# Mutational analysis of a nanobody designed against D7R5

The target was the short form salivary protein D7R5 of *Anopheles gambiae*.

Target sequence: VSDCVRHVSESARNTVCDVRQYRVTKGVEADRYVQCFMTALGFADESGSIQRSNVLTALDAVETHDGVYTDAVDVCLSKAKKLPGTERSGSFFSCMLRTESAQNFRDAVELQELRVASKWPEGERFDRSKVQLMMRELNSQLRC

Starting nanobody, numbered sequentially along the chain: AVQLQASGGGFVQPGGSLRLSCAASGFTRGFRVSGWFRQAPGKEREFVSAIWRAVGETYYADSVKGRFTISRDNSKNTVYLQMNSLRAEDTATYYCARAKNGRYGTPFTASNVDVWGQGTQVTVSS

Predicted starting complex, target first:
């Protein structure tokens, strides 16, 4: 995840921080960053296909399983599927942030980033405050 | 347990407007769809409108499309039905409903409802 900044030009570096603060961002560089980011989390593959089961598994780690976020994921998958593969991750990411499940999705993204970076103890229960504290350190390293 | 309280019914002339409210109390986590049904004397309870929670997508019976608008205020756990251009055939008891069952993209039917509110009477009289 930390090396995904390579997809963004220096003049567009604010895009990285906007995405990491969950601001809706449009553009090719945002799409490249989000594609790299989502792939590193296991939420997308290199063709841009969104990995439904992996997204739901990450959501289940931050909240008791809920038909509402299952509906949100399926709606956002359907919308992303209509786009070229290079735009699907950006579309899915932005769509989830506009649903009732946006907070669950932010939590899942942050916990998953810590897990793939080996910064979250195996078996430890989700704790939003602890996750957010650790995410502040990661964002600081990216000058966000 | 979740309880639904419907309000806003009354008497109105044809062409008039009313706004129904349905406030939910209790823990509403997991309810995926909210909506309105109505029942006129001697008739089956029929679907009027629904709003799906995840993205706020709305659905309407053909008989009310363009005249009624469903909306929500999540901070108040409340769903609304704005009824404009009211007609005599809109006279009915209106029931709000919520469901955990069903899948996005399938019909919201009375058999799928998990919780009904008390009815509120709407009478459109010339």

All structures and effects on binding described here came from computational prediction, not from experiment.

## 1. Thr106Glu

Thr106, in the binder's CDR3, had no stable contact with the target. Compared with the parent sequence, Thr106Glu was predicted to bind about equally well and was not retained. The glutamate likewise found no partner, although binder Tyr104 lost its packing against target Asp71.

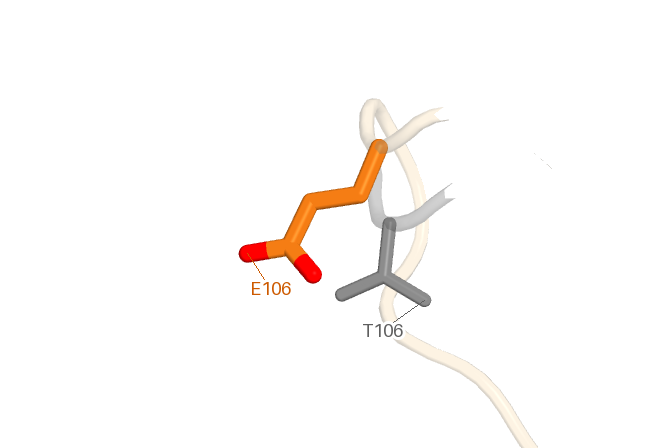
Thr106Glu, with the old side chain gray and the new one orange; target residues, blue elsewhere, are too distant to appear. Only one of the repeated predictions is pictured each time, with dashes for its possible hydrogen bonds; the text goes by what most predictions agree on, which may be fewer bonds.

## 2. Ala54Gln

Ala54 of CDR2 rested against target Asp71 and Ala72 and shared a backbone-to-backbone hydrogen bond with target Glu100. Following Ala54Gln, predicted binding was greatly reduced. No reliable complex emerged, possibly because glutamine was too long for this close approach to the target helix.

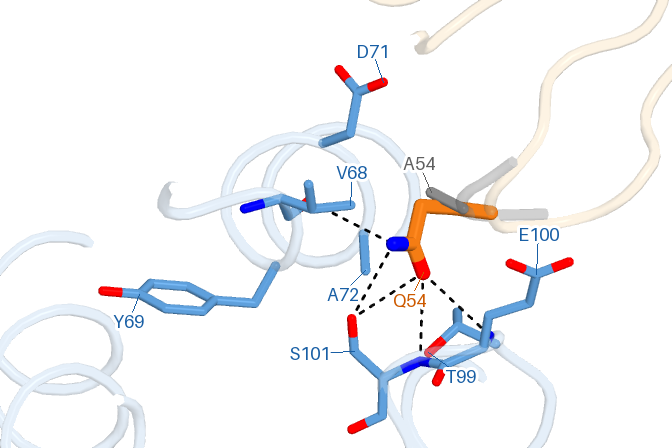
Ala54Gln with nearby target residues, including Val68, Asp71, Ala72 and Glu100.

## 3. Trp52Arg + Asn112Gln

Trp52 of CDR2 only grazed target Asp71, and Asn112 of CDR3 made no lasting contact. Versus the parent sequence, the double mutant was predicted to be much the weaker binder. Its placement was uncertain, and the loss could not be assigned to either mutation.

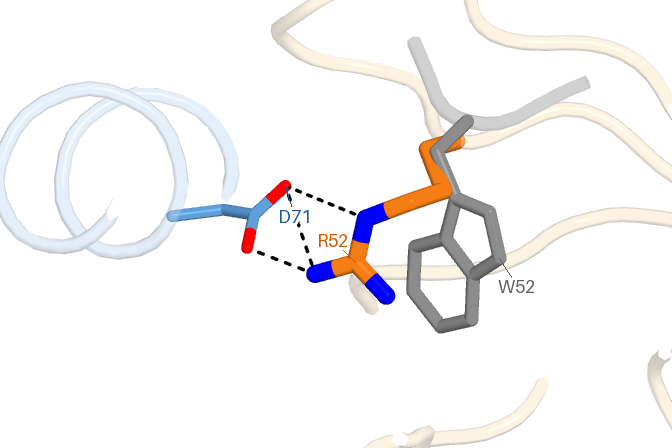
Trp52Arg beside target Asp71.

## 4. Ala54Gly

This mutation removed the binder methyl group that lay against target Asp71 and Ala72. With Ala54Gly, the nanobody was expected to bind far less tightly. It adopted no dependable orientation, perhaps because glycine sacrificed packing and loosened the backbone that bonded to target Glu100.

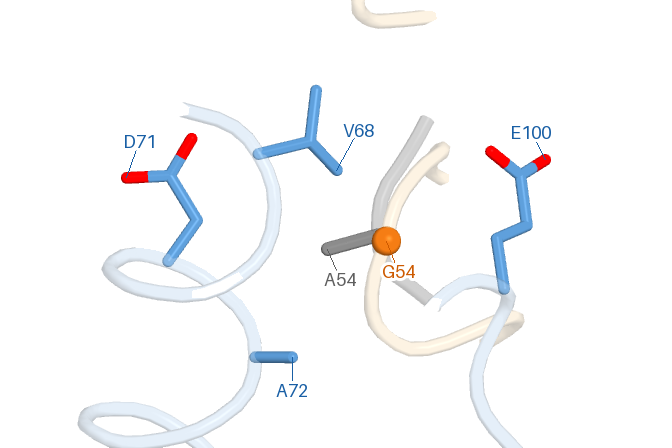
Ala54Gly with target Val68, Asp71, Ala72 and Glu100.

## 5. Trp52Arg + Ala110Pro

Arginine again replaced binder Trp52, at the edge of target Asp71, while proline replaced Ala110, a CDR3 residue without a regular partner. Predicted binding moved sharply downward. The complex was too poorly defined to show why.

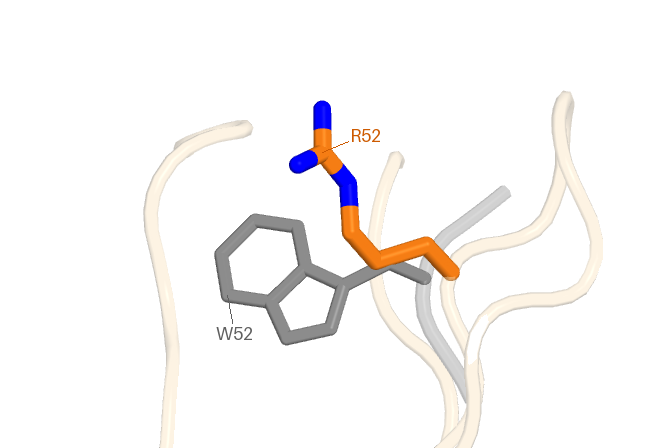
Trp52Arg, with the old binder overlaid on the new pose and no target residue near enough to draw.

## 6. Ser34Ala

Ser34 of CDR1 did not consistently touch the target. Ser34Ala was approximately neutral for predicted binding and was not kept. Alanine also stayed out of the interface, and two packing contacts disappeared at little apparent cost: binder Arg29 with target Thr64, and binder Tyr104 with target Asp71.

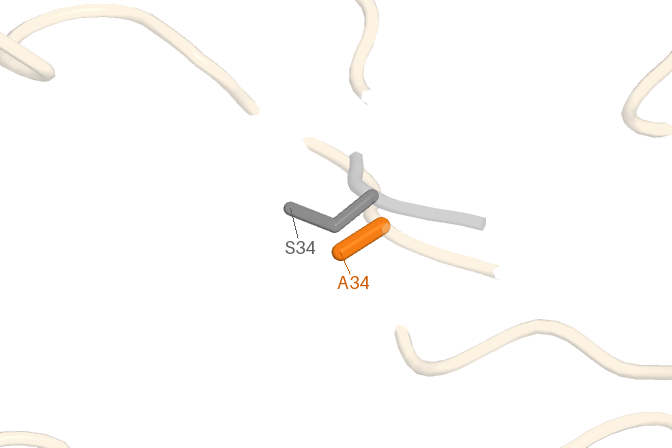
Ser34Ala, with no target residue close enough to show.

## 7. Val55Trp

Val55 of CDR2 lay against target Val75 and Thr99. Relative to the parent sequence, Val55Trp gave far worse predicted binding. No credible arrangement was found, suggesting that the bulky indole did not fit a site suited to a compact hydrophobic group.

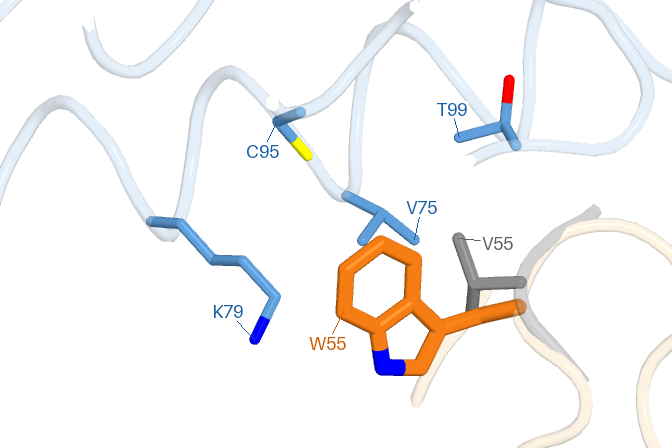
Val55Trp with target Val75, Lys79, Cys95 and Thr99.

## 8. Phe31Met + Arg53Gly

Phe31 of CDR1 brushed target Val68, while Arg53 of CDR2 leaned on target Val68 and Glu100. Following both mutations, computed binding was severely reduced, and the binder had no well-defined position. Losing a long, positive side chain beside Glu100 was a plausible cause, but the methionine could also have contributed.

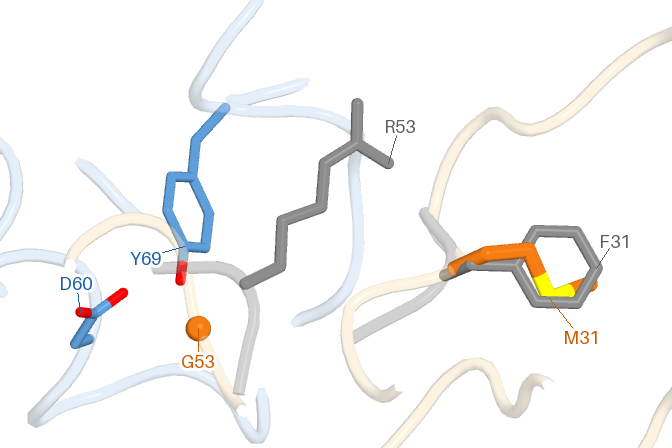
Phe31Met + Arg53Gly with target Asp60 and Tyr69, the old binder superimposed on the new pose.

## 9. Arg32His + Ala54Phe

Arg32 of CDR1 contacted target Gly67 and formed a salt bridge with Asp71, while binder Ala54 sat against target Asp71 and Ala72. Versus the parent sequence, this design was modelled as a far weaker binder. It could not be placed reliably, which may have reflected lost charge at position 32, crowding at position 54, or both.

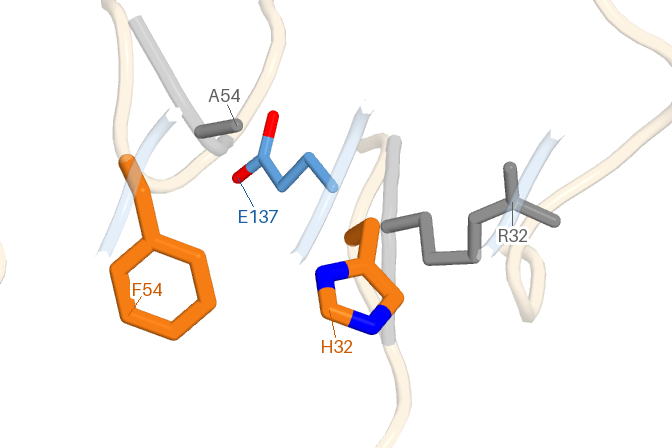
Arg32His + Ala54Phe with target Glu137, the old binder overlaid on the new pose.

## 10. Arg29Tyr + Trp52His

Arg29 of CDR1 formed salt bridges with target Glu63 and Asp66 and a hydrogen bond to the Thr64 backbone; binder Trp52 scarcely reached target Asp71. With both replaced, the nanobody was expected to bind much less tightly. No convincing complex resulted. Removing a positive charge from beside the acidic loop may have mattered, although neither mutation was tested alone.

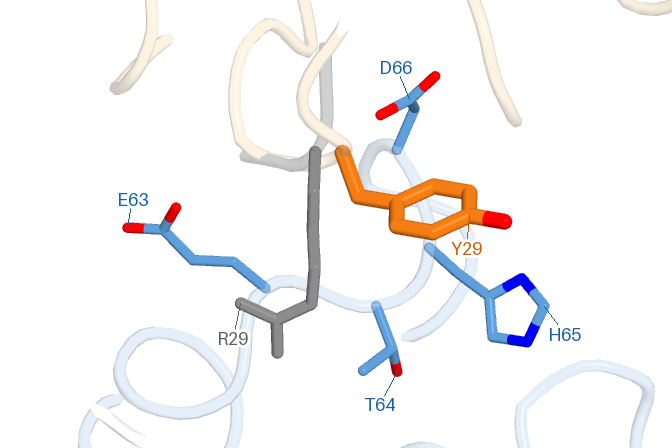
Arg29Tyr with target Glu63, Thr64, His65 and Asp66, the old binder superimposed on the new pose.

## 11. Trp52Arg + Gly102Val

The parent sequence was still the starting nanobody, whose Trp52 skimmed target Asp71 and whose Gly102, in CDR3, had no stable contact. The two mutations shifted predicted binding upward, and this design became the parent sequence.

Arg52 packed against target Asp71 and formed a salt bridge with it, whereas Val102 found no partner. Binder Glu57 gained a salt bridge to target Lys79. Binder Arg32 moved its packing from target Gly67 to Asp71, and binder Tyr104 from target Asp71 to Ser78. Charge pairing probably helped, but Trp52Arg had fared badly in designs 3 and 5, so Val102 may have supported it by restricting the shape of CDR3.

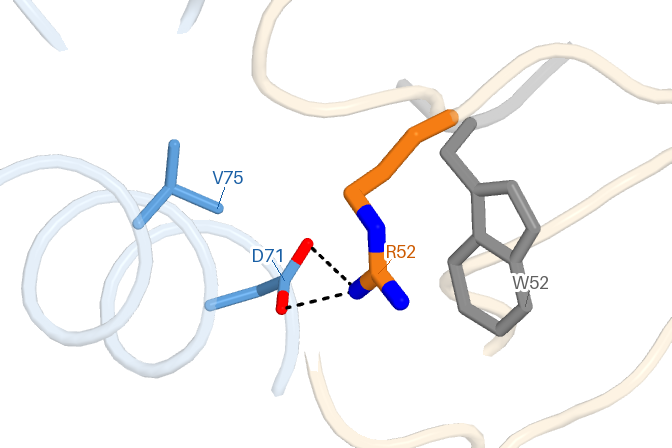
Trp52Arg with target Asp71 and Val75.

## 12. Ala54Gln

In the new parent sequence, Ala54 still touched target Asp71 and Ala72 and bonded to the Glu100 backbone. Ala54Gln was again strongly unfavorable for predicted binding. No trustworthy complex formed, consistent with space remaining tight here.

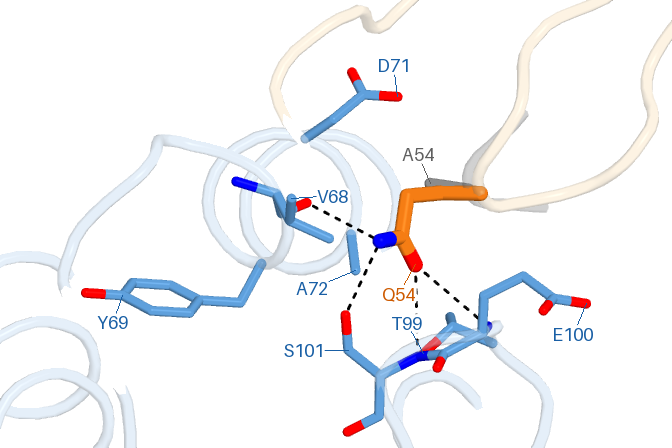
Ala54Gln among target residues including Val68, Asp71, Ala72 and Glu100.

## 13. Arg53Lys + Tyr104Gln

Binder Arg53 lay against target Val68 and Glu100, forming a salt bridge with the latter, and binder Tyr104 covered target Val75 and Ser78. Against the parent sequence, the double mutant's predicted binding was far worse, and its orientation was unresolved. Lysine preserved the charge, so the cause may have been loss of arginine's shape and reach, of the aromatic ring, or of both.

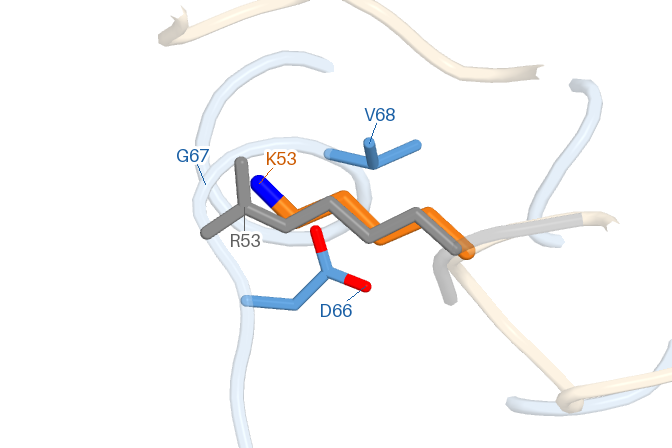
Arg53Lys with target Asp66, Gly67 and Val68, the old binder overlaid on the new pose.

## 14. Arg52Tyr + Val102Ile

Binder Arg52 was paired with target Asp71, while Val102 had no regular contact. Following both mutations, predicted binding was essentially unaltered, and neither was carried forward.

Tyr52 made no lasting contact, and Ile102 just reached target Asp71. Binder Glu57 lost its bridge to target Lys79, and binder Tyr104 left target Ser78. In possible compensation, binder Arg29 gained packing against target Glu63 and Thr64 and a hydrogen bond to the His65 backbone.

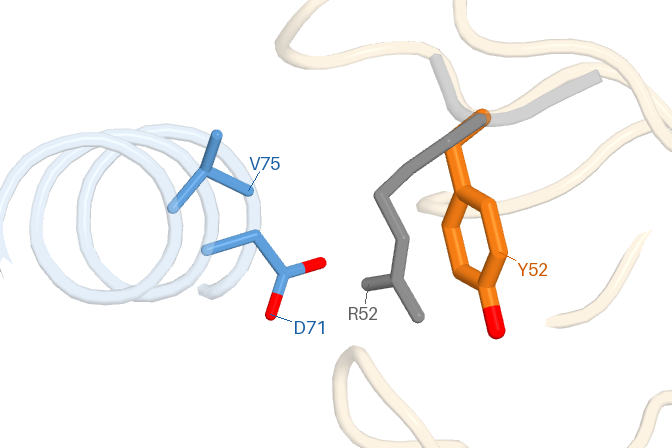
Arg52Tyr with target Asp71 and Val75.

## 15. Ala110Pro

Binder Ala110 had no persistent contact with the target. Versus the parent sequence, the Ala110Pro variant was predicted to be the stronger binder, and it replaced that sequence. Proline made no stable contact either, but binder Arg29 gained packing against target Val68. Stiffening of CDR3 was one possible explanation. This design differed from design 5 only by Gly102Val, which showed that the valine mattered in this background.

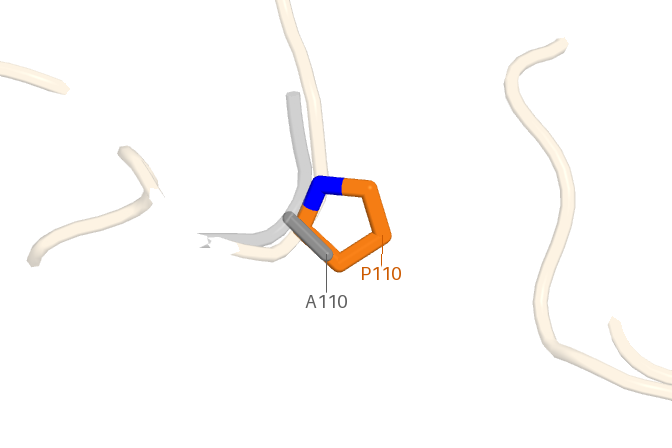
Ala110Pro, with no target residue within drawing distance.

## 16. Ala54Ser

This mutation added a hydroxyl to binder Ala54, which adjoined target Asp71 and Ala72. With Ala54Ser, the nanobody was expected to bind slightly more tightly, and the mutation was retained. Serine preserved those contacts and the backbone bond to target Glu100, while adding packing against Val68 and a hydrogen bond to Asp71. Binder Arg53 lost its packing against Glu100. Serine was apparently small enough to fit while offering the carboxylate a donor.

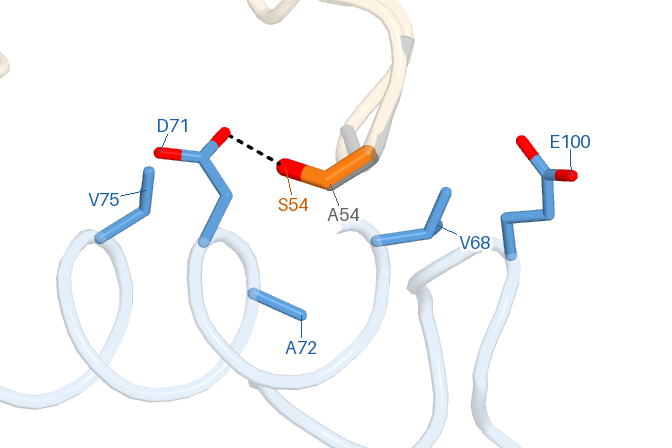
Ala54Ser with target Val68, Asp71, Ala72, Val75 and Glu100.

## 17. Arg52Tyr + Ser54Ala

Binder Arg52 and Ser54 both engaged target Asp71, through a salt bridge and a hydrogen bond respectively. Replacing them was highly unfavorable for predicted binding and left no reliable complex. Since this design differed from design 15 only by Arg52Tyr, most of the loss probably arose there. The contacts did not establish why tyrosine had been tolerated alongside Ile102 and Ala110 in design 14.

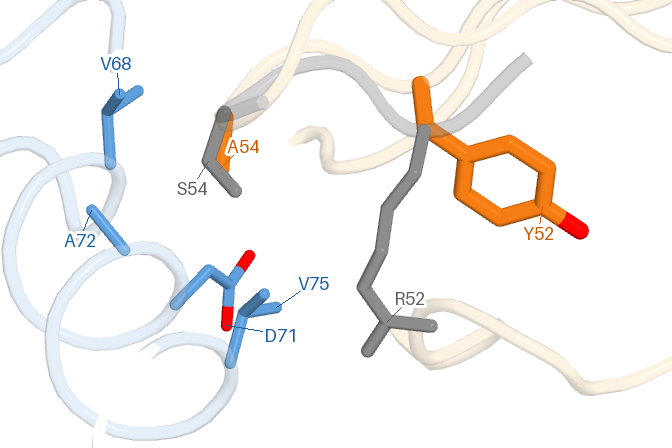
Arg52Tyr + Ser54Ala with target Val68, Asp71, Ala72 and Val75.

## Features favored by the predictions

The best design was design 16, carrying Trp52Arg + Ala54Ser + Gly102Val + Ala110Pro. Its predicted binding was far better than that of the starting nanobody, although its interface was modelled with only moderate confidence.

Final sequence: AVQLQASGGGFVQPGGSLRLSCAASGFTRGFRVSGWFRQAPGKEREFVSAIRRSVGETYYADSVKGRFTISRDNSKNTVYLQMNSLRAEDTATYYCARAKNVRYGTPFTPSNVDVWGQGTQVTVSS

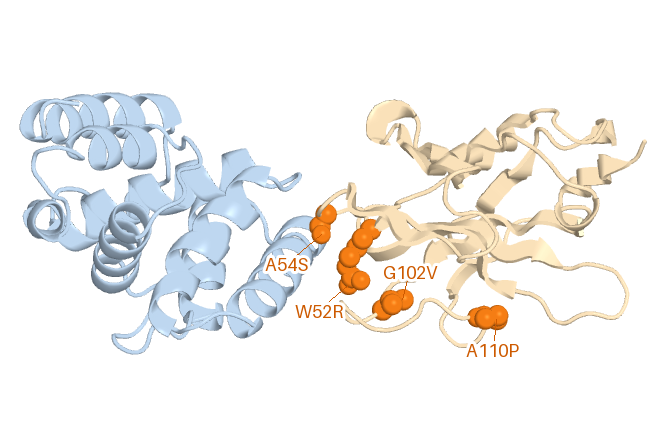
The final complex, with the target pale blue, the binder pale orange and the side chains that differ from the start as orange spheres.

The predictions favored arginines facing the target's acidic residues: binder Arg29 with Asp66 and Glu100, Arg32 with Asp71 and Asp74, Arg52 with Asp71, and Arg53 with Glu100. Binder Glu57 paired with target Lys79, and framework Asn74 donated a hydrogen bond to target Glu100. The binder's compact Val55 and aromatic Tyr104 covered target Val75. At binder position 54, serine slightly surpassed alanine, while Val102 and Pro110 appeared to help indirectly when combined with Arg52.

The predictions argued against glycine or large side chains at binder position 54 and tryptophan at position 55. Replacing Arg29, Arg32, Arg53 or Tyr104 also looked risky, although that evidence came only from double mutants. Overall, they favored positive charges around target Asp71 and Glu100, with a small hydrogen-bond donor where CDR2 met the helix.